Interviewer: The site on this FCD domain-containing protein from Corynebacterium is largely hydrophobic helical surface, with polar groups and an arginine alongside. How does a minibinder cover the greasy part while accommodating the rest?

The target sequence is: MLEIYSVRTLLESQAVKLGIGQCDGVCVKELEEKLQQIQQALDAQDPAGFLDAEEAMLTCVFERAGNQTLMSFIRTLGARSHYYKMVGVKDVFEIGNVALLYDEAAQFVAGATTQDENMALDALNAHPRNEARISDNREIGGVSHGRLVL

The 81-residue starting binder is: LSKEEKEEAALEIFIILLENFDTLFPFDDDEDEDEMAEKFVKVLRKYLKKHGFSEEEIERFIDVLVELFKAMYELLRRRRR

Predicted starting complex, target first:
């Protein structure tokens, strides 16, 4: 069974595969700035600020793929998944395990900086698993989801 | 539909086809990735046309989505029982 997180992960993984080799010194500097913004949001316990900075950080690499249709799909799914991502991040903040969020972002930046595709992809894929795991714990009692009818 | 609404619809169609992959693409042989991708693209194009997408839009979306299908082809094979 595929969930929207699985499709989002596939789109973002493809964007990393295409873009990471094009990540120059400007891209690295931008990534480092976004990582600092992530730390600031975590320190301030600001889930919305964290999500904005994380998206901006990932976008630095995704744009290097040079494919506007791919970027449009990523933005579209990001907007649809925003609520669930916000719930998951808030749960991480309440548990007090925000170091996990920073470490994953730092690993992504390190992967992009050294052009280590697997390191970046491992970090990218860890975020959806953590968010989905936390959301599953909160969805006790069943929730129906709307689907486009073919 | 707006550009964003069309993109959402294309992705939903893609997801639905993948969720029903075993039913829609009965698979009993050792078809390779390219052959299965061609079958998937044919069905995807059909549903995109049915939902009012232009040929130009369809080609743009398929260019991206076929690569996603190929990327997850091994996962889809492993889920077949």
């Amino acid at each position: 069974m595929l969930e929207i997180y699985s499709v989002r992960t596939l789109l973002e993984s493809q964007a990393v595969k295409l873009g990471i080799g094009q990540c120059d010194g400007v891209c690295v500097k931008e990534l480092e700035e976004k990582l600092q913004q992530i730390q600031q949001a975590l320190d301030a316990q600001d889930p919305a600020g964290f999500l904005d900075a994380e998206e901006a950080m990932l976008t630095c690499v995704f744009e290097r793929a040079g494919n506007q249709t791919l970027m449009s799909f990523i933005r579209t799914l990001g907007a649809r998944s925003h609520y669930y991502k916000m719930v998951g991040v808030k749960d991480v903040f309440e548990i007090g395990n925000v170091a996990l969020l920073y470490d994953e972002a730092a690993q992504f930046v390190a992967g992009a900086t050294t052009q280590d595709e697997n390191m970046a992809l491992d970090a990218l894929n860890a975020h959806p698993r953590n968010e989905a795991r936390i959301s599953d714990n909160r969805e006790i009692g069943g929730v129906s989801h709307g689907r486009l009818v073919l | 539909l707006s550009k964003e609404e069309k993109e959402e619809a294309a992705l939903e169609i893609f997801i639905i086809l993948l969720e029903n992959f075993d039913t829609l693409f009965p698979f009993d042989d050792d078809e390779d990735e390219d052959e299965m991708a061609e079958k998937f693209v044919k069905v995807l194009r059909k549903y995109l046309k049915k939902h009012g997408f232009s040929e130009e839009e369809i080609e743009r979306f398929i260019d991206v989505l076929v690569e996603l299908f190929k990327a997850m082809y091994e996962l889809l094979r492993r889920r077949r029982r």

Designer: It starts mainly with its first and third helices, which lie against the target's V7, L10, L11, F73 and L77, while polar side chains reach T69, S72 and R80. Every structure and binding effect here is a computer prediction, not a measurement. Each step mutates the template, meaning the best design so far, and is compared with it.

Interviewer: Take F61L. The binder's F61, in helix 3, rests against the target's T69 and F73. What does leucine do there?

Designer: It ranks worse, so the template stands. The prediction no longer settles on a reliable binding arrangement, which leaves no new contacts to read. Leucine is still hydrophobic, but probably cannot replace the broad aromatic surface beside F73.

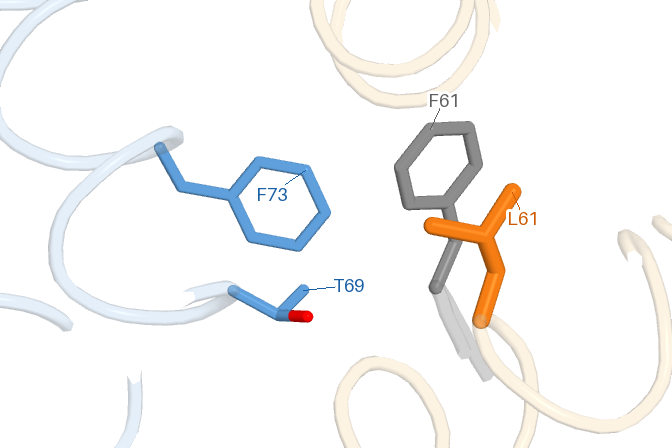
F61L with the target's T69 and F73, showing the old side chain in gray, the new one in orange and target residues in blue. Each close-up shows one of several predicted models, with close polar atoms joined by dashes; the text follows the consensus of the predictions, so the two can differ.

Interviewer: Next door, the binder's R60 hydrogen-bonds to the target's T69. What about R60N?

Designer: The modelled interaction gets weaker, and the binder's placement is uncertain. Asparagine can hydrogen-bond too, but may be too short to reach that threonine. Arginine stays.

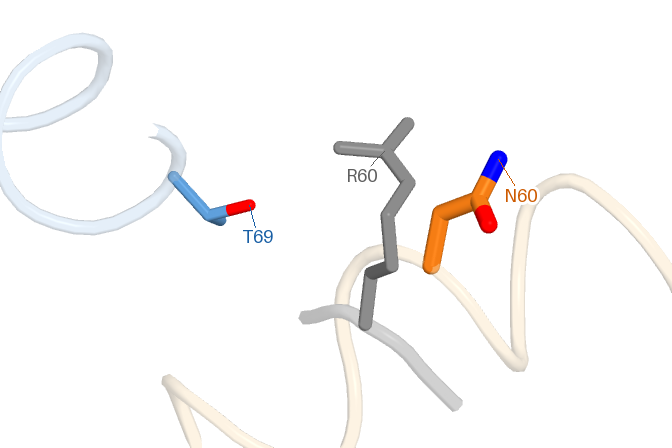
R60N beside the target's T69.

Interviewer: Now L18K/Y47F/V64S. L18 in helix 1 contacts the target's L2, Y47 in helix 2 contacts its L150, and V64 in helix 3 lies against its T69, L70 and F73.

Designer: The combination comes out behind in the prediction, with no dependable docking, and is dropped. Putting lysine and serine at hydrophobic contacts could be costly, but the tyrosine loses its hydroxyl at the same time, so no single mutation can be blamed.

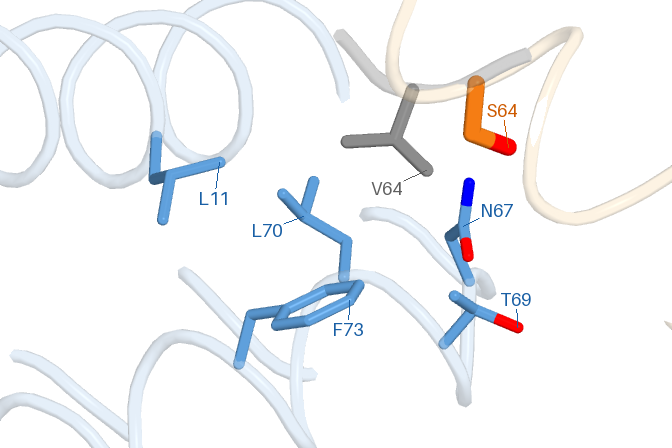
V64S among the target's L11, N67, T69, L70 and F73.

Interviewer: And E8Q/L18F/E19Q, all in helix 1? E8 lies against the target's T76 and R80, L18 meets its L2, and E19 only grazes that leucine.

Designer: Predicted affinity falls, and the template is unchanged. The complex is again too uncertain to interpret. Removing a negative charge near R80 or adding bulk near L2 might matter, but this step cannot separate them.

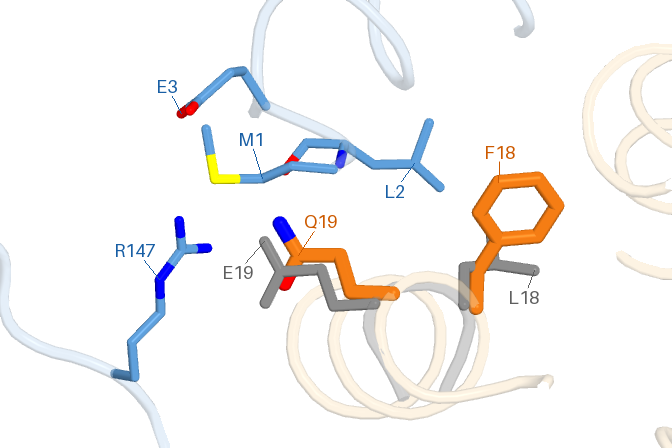
L18F and E19Q, laid onto the earlier design's pose, near the target's M1, L2, E3 and R147.

Interviewer: E8D alone keeps the charge at the position touching the target's T76 and R80. How does it fare?

Designer: It ranks worse, with no well-defined bound arrangement, so glutamate remains. Aspartate is one methylene shorter, which suggests that this position needs reach as well as any benefit from charge.

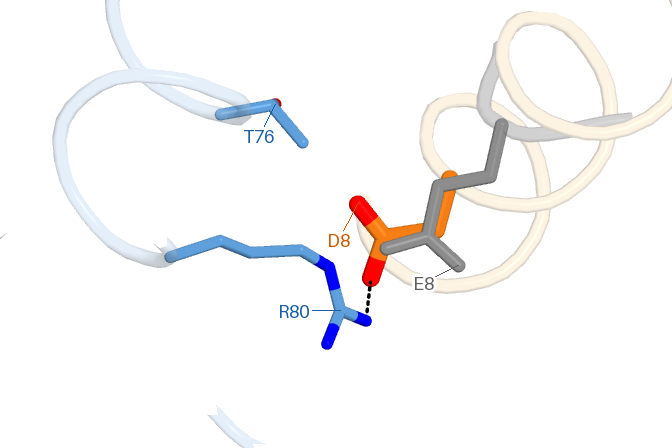
E8D next to the target's T76 and R80.

Interviewer: What about L68A? That helix 3 leucine presses against the target's L10 and L11.

Designer: The modelled interaction gets much stronger, and this becomes the template. Alanine only brushes the target's L10, L11 and Q14, but the backbone of the binder's V64 gains a hydrogen bond to Q14. My inference is that leucine crowds this spot, and a methyl group lets the helix seat better. A hydrophobic contact can be present without being a good fit.

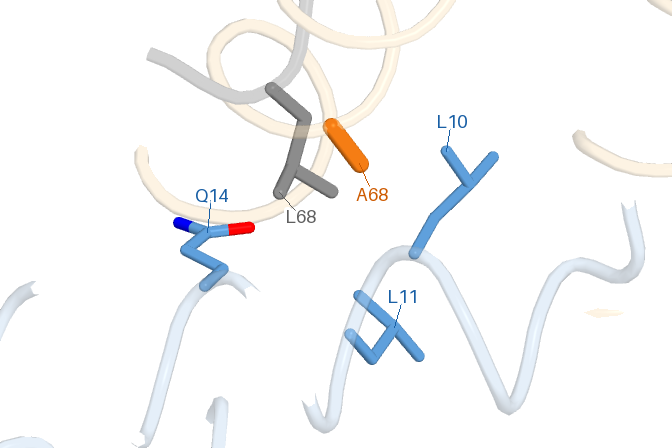
L68A facing the target's L10, L11 and Q14.

Interviewer: In this template, R60 makes only glancing contact with the target's T69. What happens with R60E?

Designer: It comes out behind in the prediction and is not kept. Glutamate both hydrogen-bonds to T69 and lies against it, so the contacts do not explain the loss.

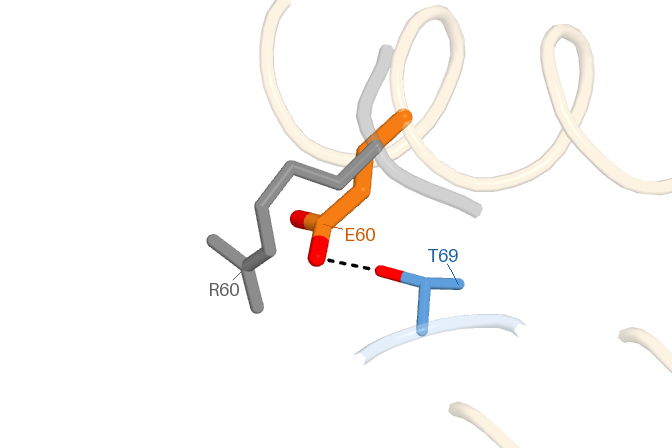
R60E alongside the target's T69.

Interviewer: Farther along helix 3, M72 contacts the target's L2 and L10. What does M72F give?

Designer: Predicted affinity rises, so F72 joins A68 in the template. The ring meets the same leucines. Elsewhere, the binder's E67 comes against the target's Q14, while the binder's L76 leaves the target's M1. A larger, more rigid side chain plausibly fills this hydrophobic space better than flexible methionine.

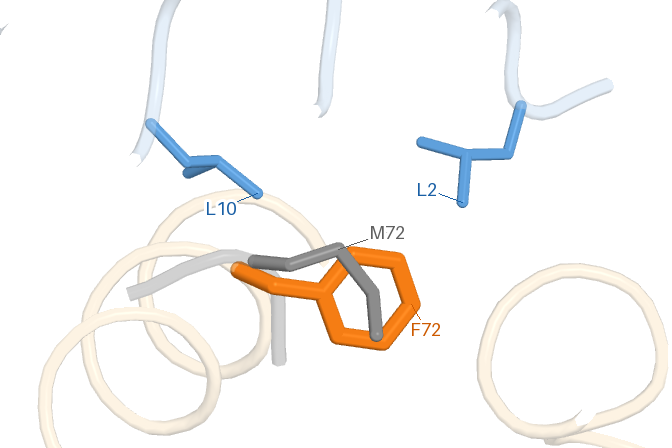
M72F with the target's L2 and L10.

Interviewer: With F72 present, R60 hydrogen-bonds to the target's T69 again. How does R60E do in this setting?

Designer: It ranks about the same, and arginine stays. Glutamate keeps a hydrogen bond to T69 and also rests on it. A threonine hydroxyl can donate or accept, which may let either charge serve, although the earlier result shows that the background matters.

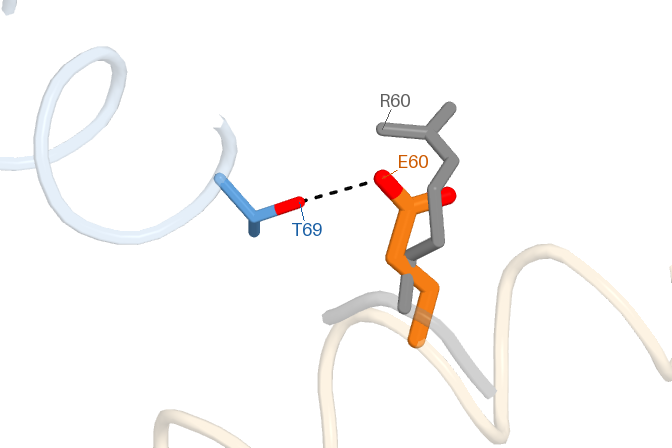
R60E near the target's T69.

Interviewer: Consider E7D/E12D/E55D. In helix 1, E7 hydrogen-bonds to the target's S72 and touches its F73, while E12 forms a salt bridge with its R80 and touches its L148. E55, in helix 3, has no consistent target contact.

Designer: This set comes out ahead in the prediction, and all three mutations enter the template. D7 keeps the same partners. D12 keeps the salt bridge but now lies against the target's V143, and D55 still has no regular partner. The binder's E67 loses its contact with Q14, and F72 loses L10. Shorter acids may let helix 1 settle differently while preserving its polar links, but the credit belongs to the group.

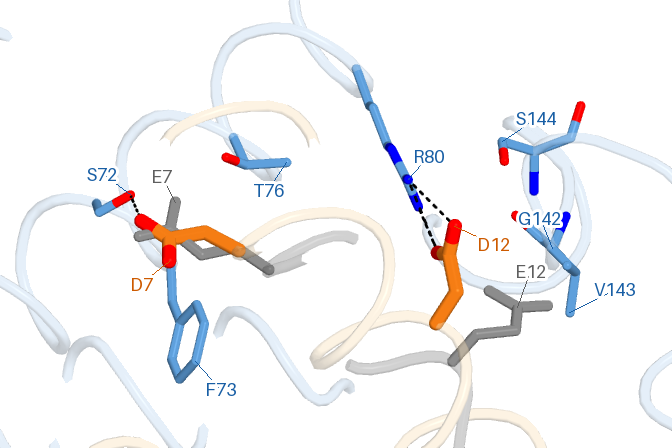
E7D and E12D with the target's S72, F73, T76, R80, G142, V143 and S144.

Interviewer: A71, in helix 3, just skims the target's L10. What comes of A71E?

Designer: Predicted affinity is essentially unchanged, so alanine remains. Glutamate lies against L10 and makes a salt bridge with the target's K17, and the binder's K50 gains a hydrogen bond to the backbone of the target's L150. The cost of taking charged groups out of water may cancel what these contacts offer.

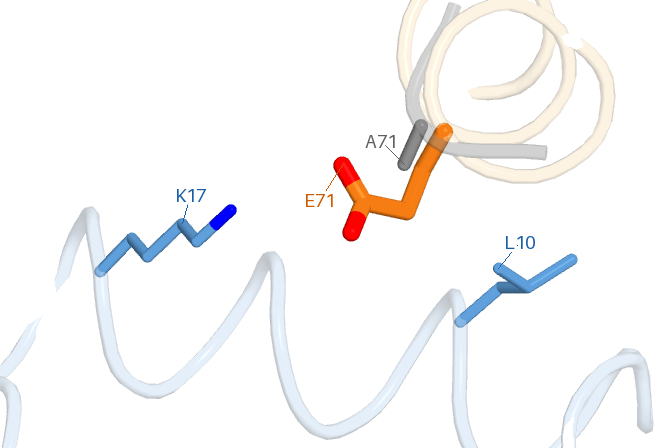
A71E with the target's L10 and K17.

Interviewer: Then K50P/F61R/L65P. K50, in helix 2, has no lasting contact with the target, while F61 and L65 in helix 3 both lean on its F73.

Designer: The variant ranks far worse and is discarded. P50 has no regular partner either. R61 leaves F73 and hardly reaches T69, though P65 still meets F73. The binder's A10 gains contact with F73 as D7 loses it, and R60 loses its hydrogen bond to T69. Proline lacks the backbone NH that a helix needs, and arginine puts charge at a hydrophobic patch. Either could contribute, and neither is isolated here.

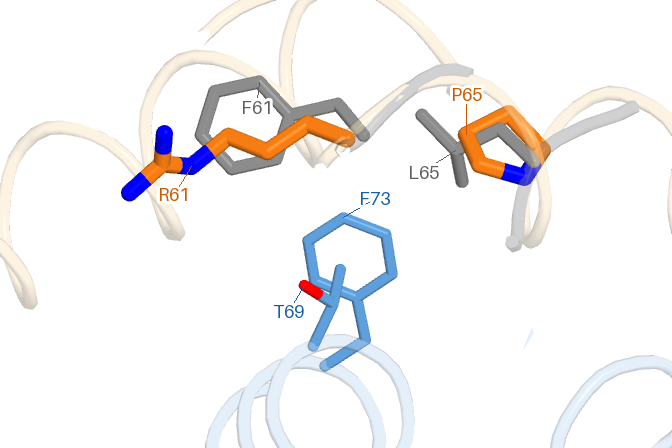
F61R and L65P near the target's T69 and F73, with the old binder laid onto the new pose.

Interviewer: The binder's L18 now only lightly touches the target's L2 and V7. What about L18E?

Designer: The modelled interaction gets much weaker, with no trustworthy placement, so leucine stays. A carboxylate may be poorly tolerated beside those nonpolar residues, or leucine may support the binder's own fold. The earlier lysine and phenylalanine variants also ranked worse, though both carried other mutations.

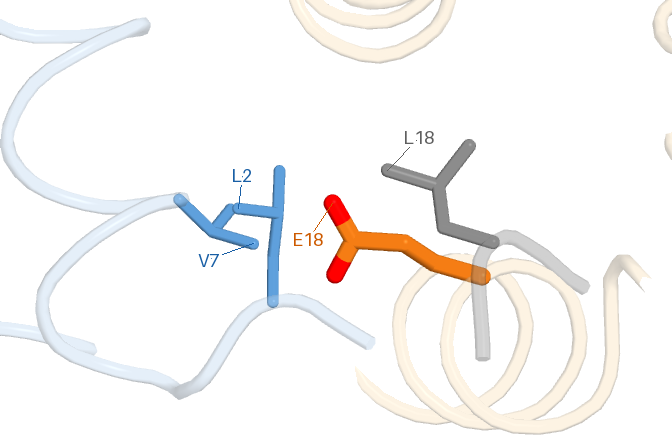
L18E beside the target's L2 and V7.

Interviewer: In the current template, R60 both hydrogen-bonds to the target's T69 and rests against it. What does R60E do here?

Designer: It comes out about level in the prediction, and arginine is retained. Glutamate now scarcely meets T69, yet little changes. Across the R60E steps, that hydrogen bond is a poor guide to the ranking.

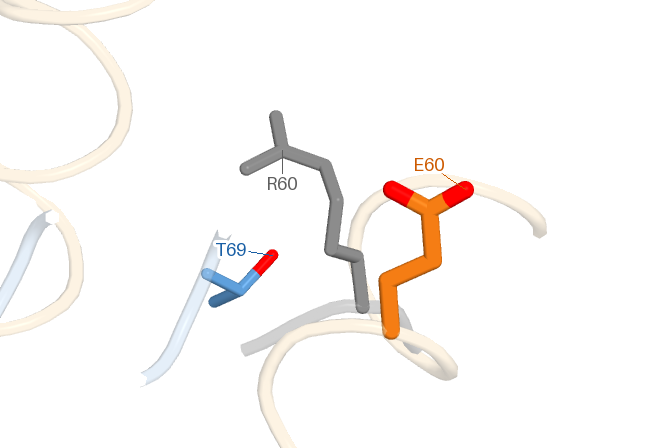
R60E and the target's T69.

Interviewer: And E8D/L11A/Y47M? The binder's E8 contacts the target's T76 and R80, now with a salt bridge to the arginine. The binder's L11 covers F73, T76 and L77, and its Y47 sits against L150.

Designer: Predicted affinity falls sharply, no reliable complex emerges, and the template holds. E8D was already unfavorable alone in the starting design. Alanine at 11 may also leave a hydrophobic gap, and methionine removes a ring at 47, but their shares are unknown.

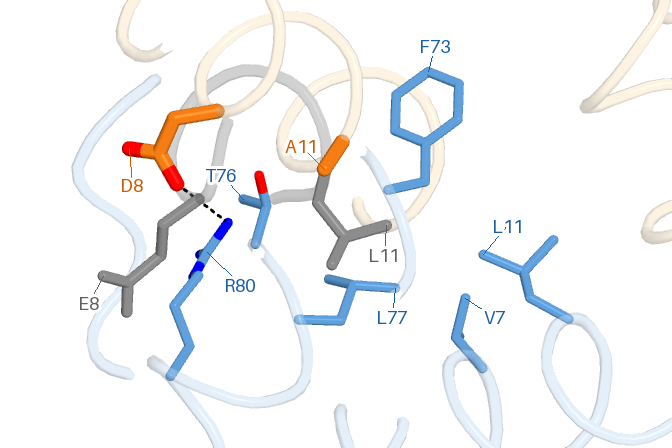
E8D and L11A with the target's V7, L11, F73, T76, L77 and R80.

Interviewer: E19, in helix 1, now lies against the target's L2. What does reversing its charge with E19K do?

Designer: It ranks about the same, so glutamate stays. Lysine instead brushes the target's S135 and N137. This position probably sits at the edge of the interface, where a long polar side chain can turn toward water.

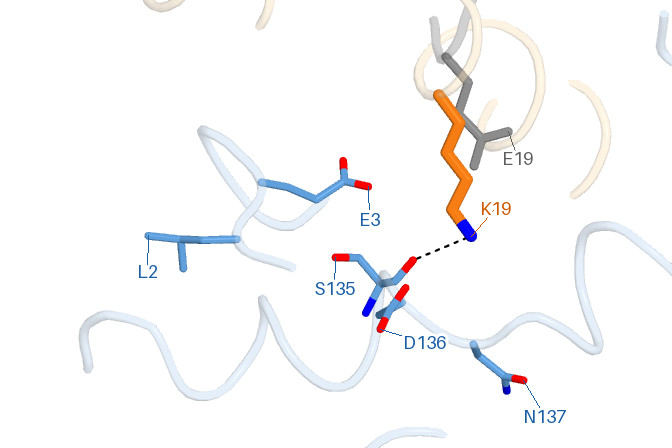
E19K with the target's L2, E3, S135, D136 and N137.

Interviewer: Which design is best overall?

Designer: The one carrying E7D/E12D/E55D/L68A/M72F. It ranks far better than the start, and its interface is predicted with confidence.

Its sequence is: LSKEEKDEAALDIFIILLENFDTLFPFDDDEDEDEMAEKFVKVLRKYLKKHGFSDEEIERFIDVLVEAFKAFYELLRRRRR

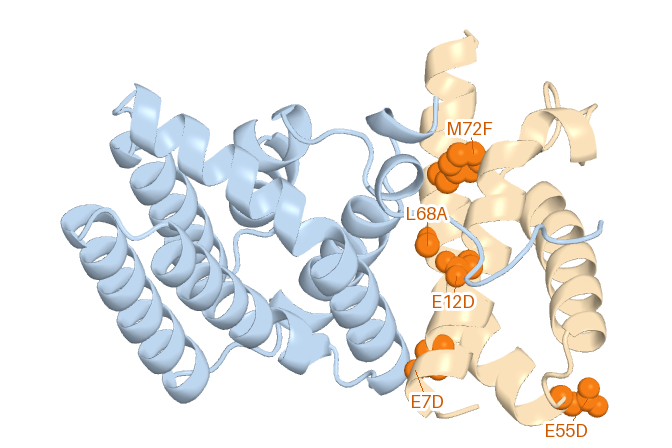
The whole final complex, with the target pale blue, the binder pale orange and side chains that differ from the start as orange spheres.

Interviewer: So what does this target want from a binder?

Designer: The predictions favor hydrophobic cover for the target's F73, supplied by the binder's L11, F61, V64 and L65, with an aromatic ring preferred over leucine at 61. The binder's F14 and I15 cover V7, and its Y47 meets L150. Position 68 does best small, which appears to let the V64 backbone reach the target's Q14. Phenylalanine is favored over methionine at 72, and in the final model it joins the binder's L75 and R79 against the target's Y5.

On the polar side, the predictions favor acids facing the target's R80, with full-length glutamate at 8. Aspartates at 12 and at 7, which reaches the target's S72, are supported only as a set with D55. Arginine is a sound choice at 60, where asparagine ranks worse and glutamate never improves on it. Extra polar contacts from 71 and a charge reversal at 19 bring no predicted gain. Avoid bulk at 68, a shorter acid at 8 and an acid at 18, and be wary of helix prolines or of combinations that strip hydrophobic cover from the target's F73.